Engineer: The target is a 2'-5' RNA ligase from an unclassified Chryseobacterium, possibly just one domain of it: MREFTEKDLYELAEKIEEFKAKNSQAIKQPHITIGYQGDIESTNYANQIANRLTESGNNIESIILFSSGNAEDHYSISSAPDNSILVEIFSEK

The starting design is an 84-residue minibinder: MSEKNEIILEKLVDSFIHILGVTKSLDKALLYTIFQLRRNVKEEDFDEVAEKLYERAEEIAKEAGVAENFEERFEKMLQQVLSQ

In silico complex, binder last:
Amino acid sequence: MREFTEKDLYELAEKIEEFKAKNSQAIKQPHITIGYQGDIESTNYANQIANRLTESGNNIESIILFSSGNAEDHYSISSAPDNSILVEIFSEK
Amino acid sequence: MSEKNEIILEKLVDSFIHILGVTKSLDKALLYTIFQLRRNVKEEDFDEVAEKLYERAEEIAKEAGVAENFEERFEKMLQQVLSQ
């Protein structure tokens, strides 16, 4: 099972801040949406991320989204259709 | 409907149930489910799968007691996804 480390948290937080800065017109909601595929491993990883981001003062909404992504990256950051930040967790293969 | 699209439809319905349960929002459940529909179903099959999703989601929303103005809300969320 993947571990979400302190280094991973620092990197994710930087990427989120960079994405907000570059996409301010698209990001109009203050919460972060975490999408995950719902298998046991991806659920565990998504829960670790959600917990760490919540401890950092973010409002988190976690939902199941299935994805066509691959395991090369652990996650991606994009605009959600509700205009929040979308962090999509890819399942390991 | 193709076997691939039937599998996708069942995943969409499962996601709709989950999102409705965790967010308590029909609009968010519809929005994210239609978002996933667009990402996973070819343009040529979109209308057929969307029609089936509509039927399944409306049934679930009625059972959950949140189907007020369902047609209008489904169409609104559909247009929101398609506009992006």
């Amino acid at each position: 099972m993947r571990e979400f480390t302190e280094k991973d948290l620092y990197e994710l937080a930087e990427k989120i801040e960079e994405f907000k800065a570059k996409n301010s017109q698209a990001i109009k909601q203050p919460h972060i949406t975490i999408g995950y595929q719902g298998d046991i491993e991806s659920t565990n990883y998504a829960n670790q991320i959600a917990n760490r981001l919540t401890e950092s003062g973010n409002n988190i909404e976690s939902i199941i989204l299935f994805s066509s992504g691959n395991a090369e990256d652990h996650y991606s950051i994009s605009s959600a259709p509700d205009n929040s930040i979308l962090v999509e967790i890819f399942s390991e293969k | 409907m193709s076997e691939k699209n039937e599998i996708i439809l069942e995943k969409l319905v499962d996601s709709f149930i989950h999102i409705l349960g965790v967010t308590k929002s029909l609009d968010k459940a519809l929005l994210y489910t239609i978002f996933q529909l667009r990402r996973n179903v070819k343009e040529e099959d979109f209308d057929e799968v969307a029609e089936k999703l509509y039927e399944r989601a409306e049934e679930i929303a009625k059972e959950a007691g949140v189907a007020e103005n369902f047609e209008e809300r489904f169409e609104k969320m559909l247009q929101q996804v398609l506009s992006q």

Where do they meet?

Analyst: All the structures and binding effects here are computed, and none are measured. Binder helix 1 follows the target's stretch from E61 to F66, hydrogen bonding to the I64 backbone. Helix 2 covers target L65, P81 and L86, with binder K28 and R39 forming salt bridges on either side. The binder's C-terminal end reaches target P81.

Engineer: What does L31F do, in helix 2?

Analyst: It brings a large predicted loss. Leucine rests against target P81 and D82, while phenylalanine keeps only P81. Binder Y32 also loses target T33 and A80, suggesting that the ring disturbs its neighbor's fit.

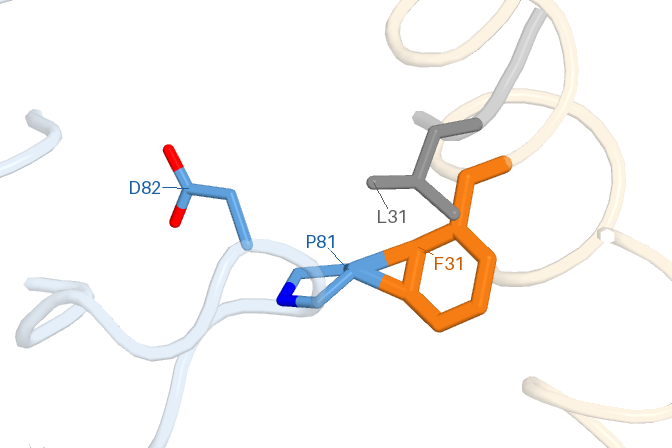
L31F beside target P81 and D82, with the old side chain gray, the new one orange and target residues blue. In every panel, a dashed line is a polar contact in that particular model; the text goes by what most predictions agree on, which may be fewer bonds.

Engineer: And L12H, K28F, Q36Y and Q80K together?

Analyst: The calculation strongly disfavors them and cannot place the binder reliably. The original residues touch target F66, E61, D82 and P81. Removing the salt bridges of binder K28 may contribute, but no mutation can be singled out.

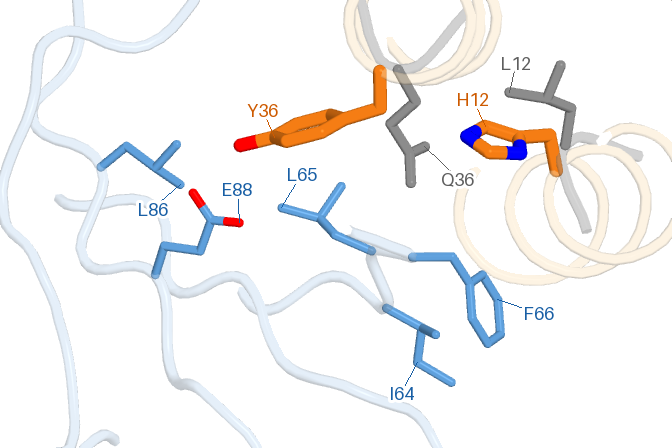
Q36Y and L12H with target I64, L65, F66, L86 and E88.

Engineer: What about Q80F alone, in helix 4?

Analyst: Predicted binding is reduced. Glutamine hydrogen bonds to the target's P81 backbone, which a phenyl ring cannot do, and the ring only grazes that proline. Binder Q84 loses its bond there too.

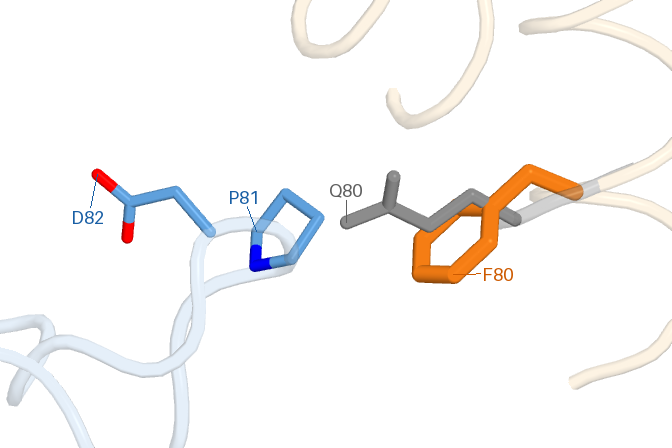
Q80F near target P81 and D82.

Engineer: Suppose helix 2 takes Q36N.

Analyst: That is expected to reduce affinity. Asparagine retains glutamine's contacts with target L65 and F66 and adds a backbone bond to I64. Binder N40 gains backbone bonds too, while H18 loses its bond to target I64. The contacts don't readily explain the loss.

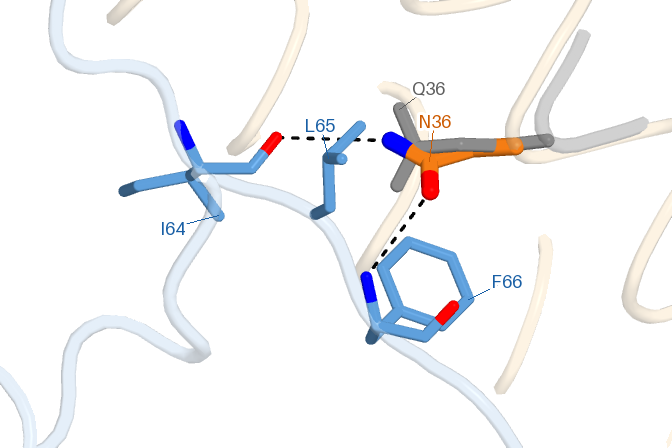
Q36N with target I64, L65 and F66.

Engineer: How does a variant with S15H, H18V, F35N and R39A fare?

Analyst: Predicted binding falls sharply, and the binder's position becomes uncertain. The replaced residues supply hydrogen bonds to target I64, nonpolar cover for P81 and L86, and the E88 salt bridge. Any of these could matter.

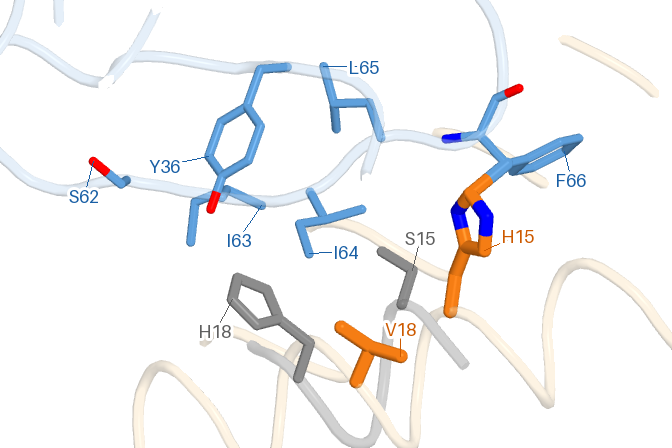
H18V and S15H with target S62, I63, I64, L65 and F66.

Engineer: What about K11Y, S15K, L31F and F35H?

Analyst: A large predicted loss, with no dependable model of the complex. L31F is damaging alone and may suffice to explain it. The other mutations alter contacts with target F66, I64, P81 and L86, to unknown effect.

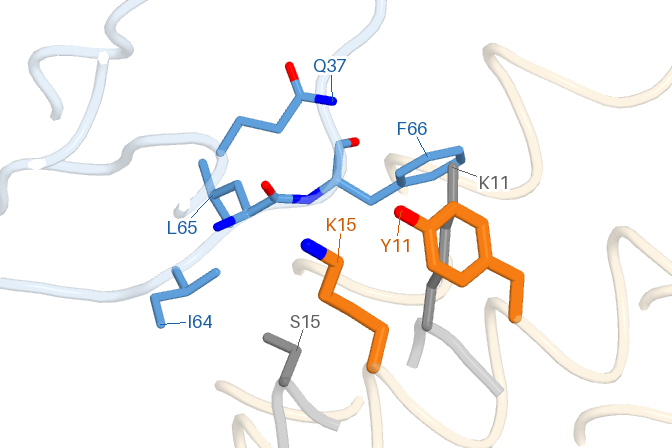
S15K and K11Y with target Q37, I64, L65 and F66.

Engineer: And I8T, K11A, F35L and R39K?

Analyst: These are strongly disfavored by the calculation, which finds no convincing arrangement. Two shorten helix 1 side chains near target F66. The others preserve greasiness beside target L86 and charge beside E88, but change shape and reach. Their effects can't be separated.

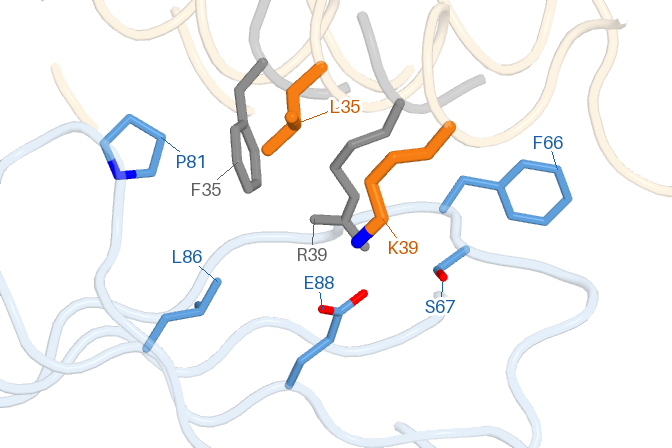
R39K and F35L with target F66, S67, P81, L86 and E88.

Engineer: What happens with K28H, L31Q, Y32F and Q36L, all in helix 2?

Analyst: Predicted binding is essentially unchanged, so the parent sequence stays. Binder H28 trades salt bridges for a hydrogen bond to target E61, and Q31 adds one to the P81 backbone. Binder F32 and L36 keep their packing but give up hydrogen bonds, and S15 and Q80 lose theirs too. Gains and losses may cancel.

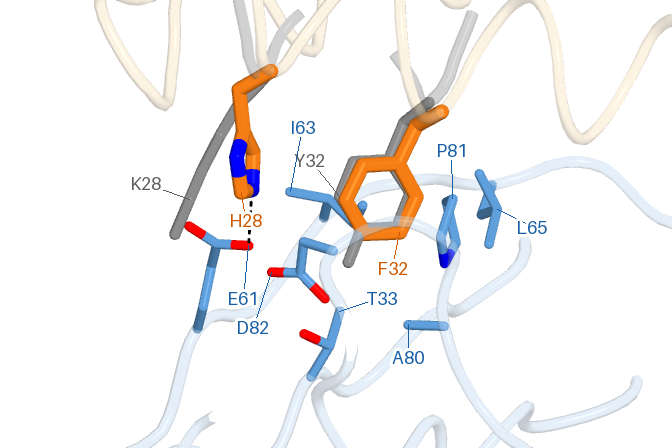
Y32F and K28H with target T33, E61, I63, L65, A80, P81 and D82.

Engineer: What does R39H do, farther along that helix?

Analyst: It gives a predicted loss. Arginine pairs with target E88, whereas histidine, shorter and mostly neutral, makes no lasting contact. Binder S15 also loses its bond to target I64.

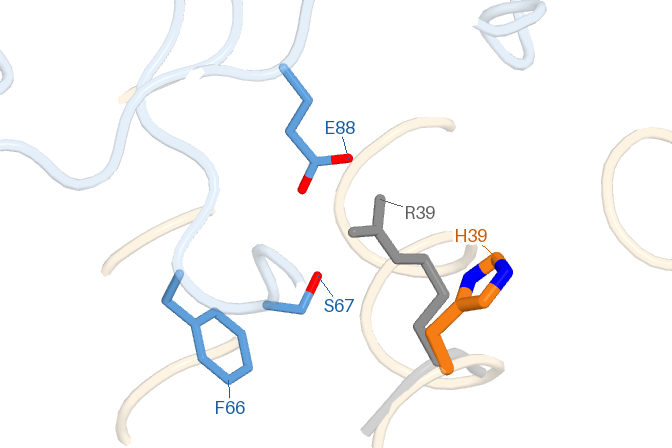
R39H near target F66, S67 and E88.

Engineer: And Y32V?

Analyst: It is expected to reduce affinity greatly. Tyrosine lies among target T33, I63, L65, A80, P81 and D82, but valine reaches only I63. It probably leaves this largely nonpolar pocket underfilled. Binder S15 and H18 lose their bonds to target I64 as well.

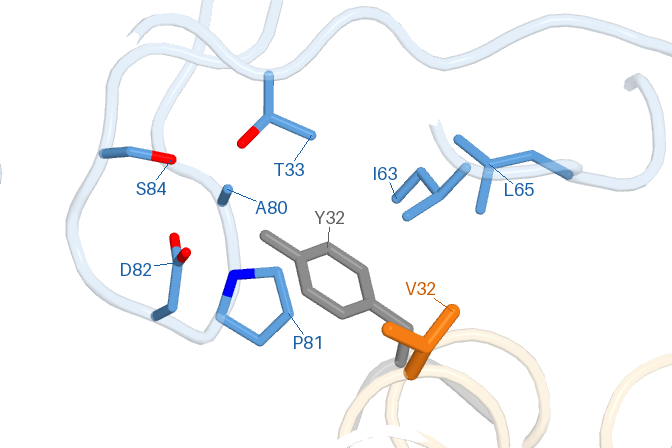
Y32V among target T33, I63, L65, A80, P81 and D82.

Engineer: How about Y32F alone?

Analyst: Predicted binding is improved, and this variant becomes the parent sequence. Phenylalanine keeps all of tyrosine's packing, dropping only the hydrogen bond to target D82. Perhaps that bond doesn't repay the cost of taking the hydroxyl out of water.

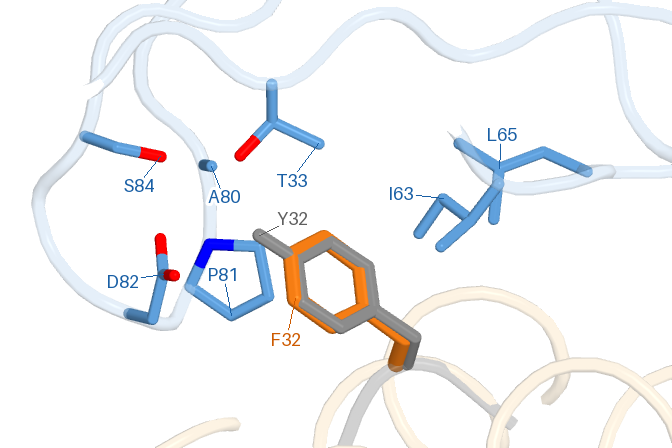
Y32F among target T33, I63, L65, A80, P81 and D82.

Engineer: On that parent sequence, what does D14K do in helix 1?

Analyst: The calculation is about indifferent, and the mutation isn't kept. Neither side chain touches the target consistently, which probably explains why reversing the charge matters so little.

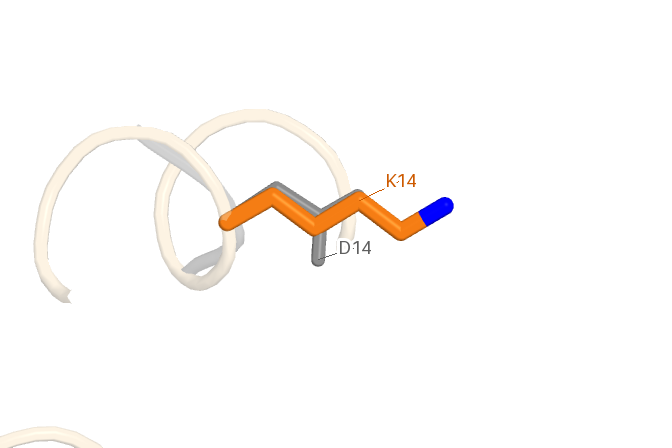
D14K, with no target residue close enough to draw.

Engineer: What about V22L, F35H, Q36E and R39K?

Analyst: Together they cause a large predicted loss. Binder L22 only brushes the target, and K39 preserves the salt bridge to target E88. However, binder H35 loses target L86, and E36 puts a negative charge near E88. Helix 1 also loses its hydrogen bonds to target I64. Repulsion and poorer packing are both plausible causes.

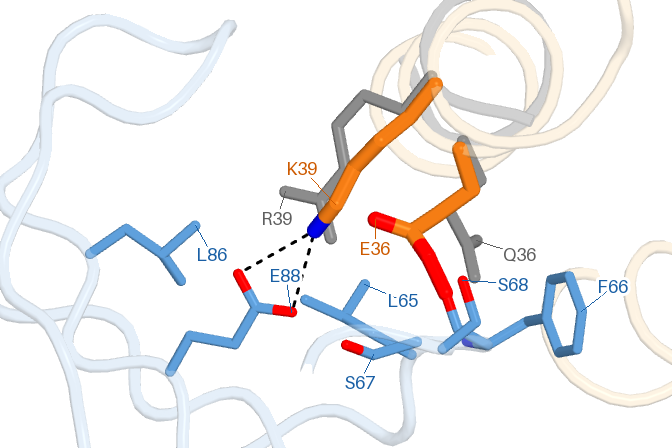
Q36E and R39K with target L65, F66, S67, S68, L86 and E88.

Engineer: And T23I, F32E, F35L and R39L?

Analyst: Predicted binding is much reduced, with no trustworthy placement of the binder. F32E would put a carboxylate in the greasy pocket beside target D82, and R39L removes the partner of target E88. Both are suspects, though neither is isolated here.

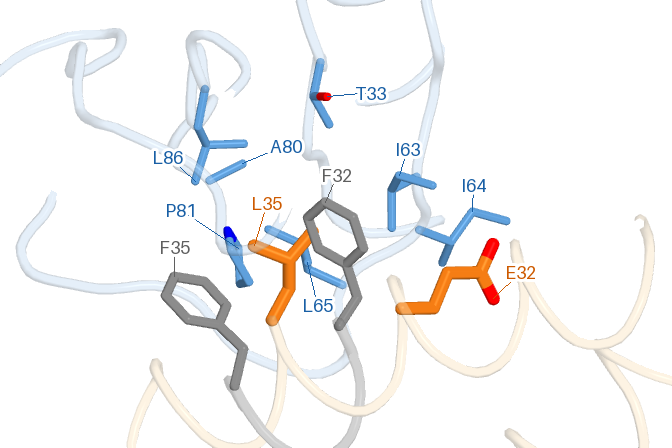
F32E and F35L with target T33, I63, L65, A80, P81 and L86.

Engineer: How does L31F behave with phenylalanine next door at binder position 32?

Analyst: Again it is strongly disfavored by the calculation. Contact with target D82 disappears, binder F32 loses target T33, and helix 1 loses contacts with target I63 and I64. The extra ring seems to fit poorly beside either aromatic neighbor.

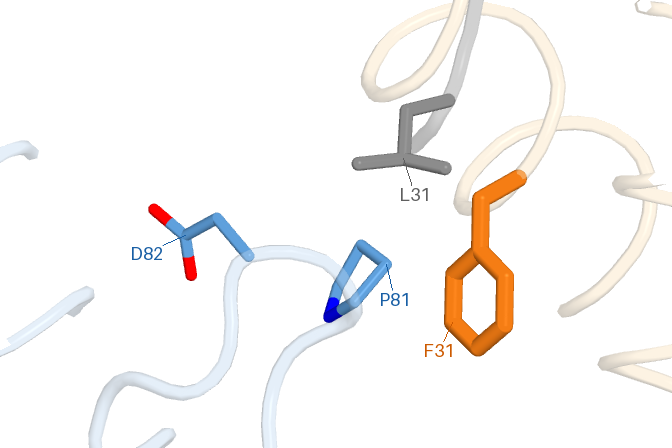
L31F beside target P81 and D82.

Engineer: What about R39Y?

Analyst: Expected affinity drops steeply. Tyrosine forfeits the salt bridge to target E88 and merely skims S67. Taken with histidine, this suggests the position needs a long, positively charged side chain.

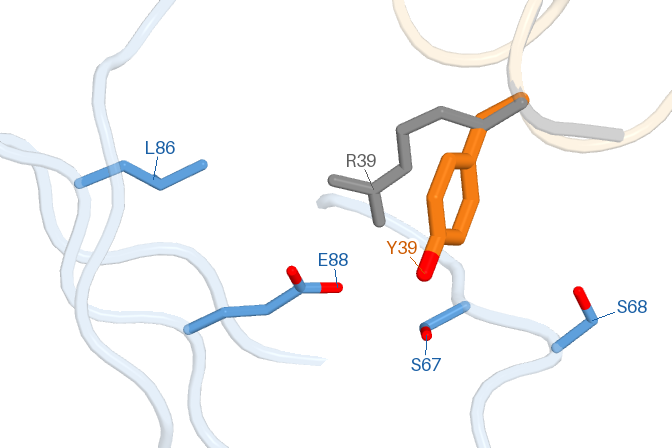
R39Y near target S67, S68, L86 and E88.

Engineer: And K11G, H18N, F35Y and Q36A?

Analyst: That is a predicted gain, and all four are carried forward. Binder N18 keeps the backbone bond to target I64 but leaves I63, while Y35 still covers target P81 and L86. Binder G11 and A36 largely withdraw from target F66. Meanwhile binder I8 settles against F66, and S15 and N40 gain bonds to its backbone. Smaller side chains may let the helices sit closer, but the credit belongs to the set.

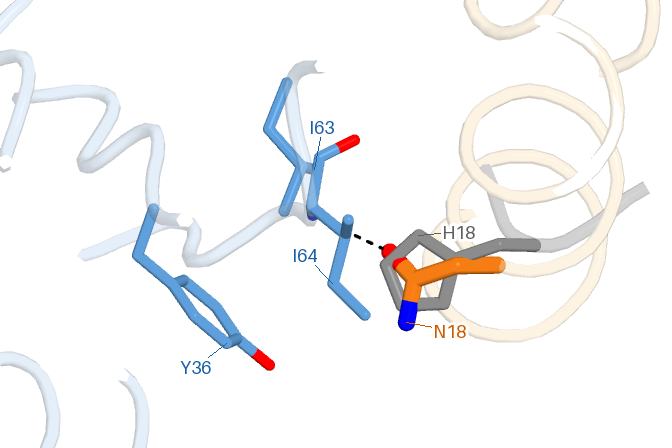
H18N with target Y36, I63 and I64.

Engineer: Which design is best overall?

Analyst: The one combining K11G, H18N, Y32F, F35Y and Q36A. Its interface is modelled with confidence, and its predicted binding is far better than the starting design's.

Its sequence is: MSEKNEIILEGLVDSFINILGVTKSLDKALLFTIYALRRNVKEEDFDEVAEKLYERAEEIAKEAGVAENFEERFEKMLQQVLSQ

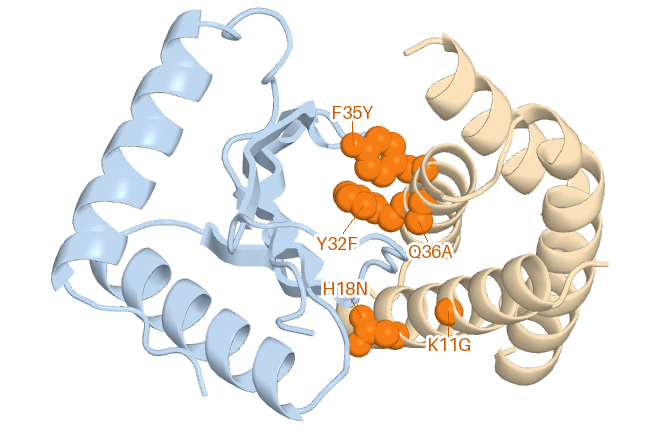
The final complex, with the target pale blue, the binder pale orange and side chains that differ from the start as orange spheres.

Engineer: So what does this target want from a binder?

Analyst: The predictions favor phenylalanine at binder position 32, filling the pocket between target I63, L65 and P81, with leucine beside it at 31. An aromatic at 35 covers target P81 and L86, though that preference rests on combined mutations. Arginine at 39 pairs with target E88, and K28 meets target E61 and D82.

In the best model, binder I8, L12 and I19 give nonpolar cover to target F66 and I63. Polar side chains at 15, 18, 40, 80 and 84 bond to the target's backbone, and 11 and 36 can be small in that combination.

The predictions argue against phenylalanine at binder 31 or 80, valine at 32, asparagine at 36, and histidine or tyrosine at 39. More tentatively, they discourage acidic residues at 32 and 36, near the target's own carboxylates.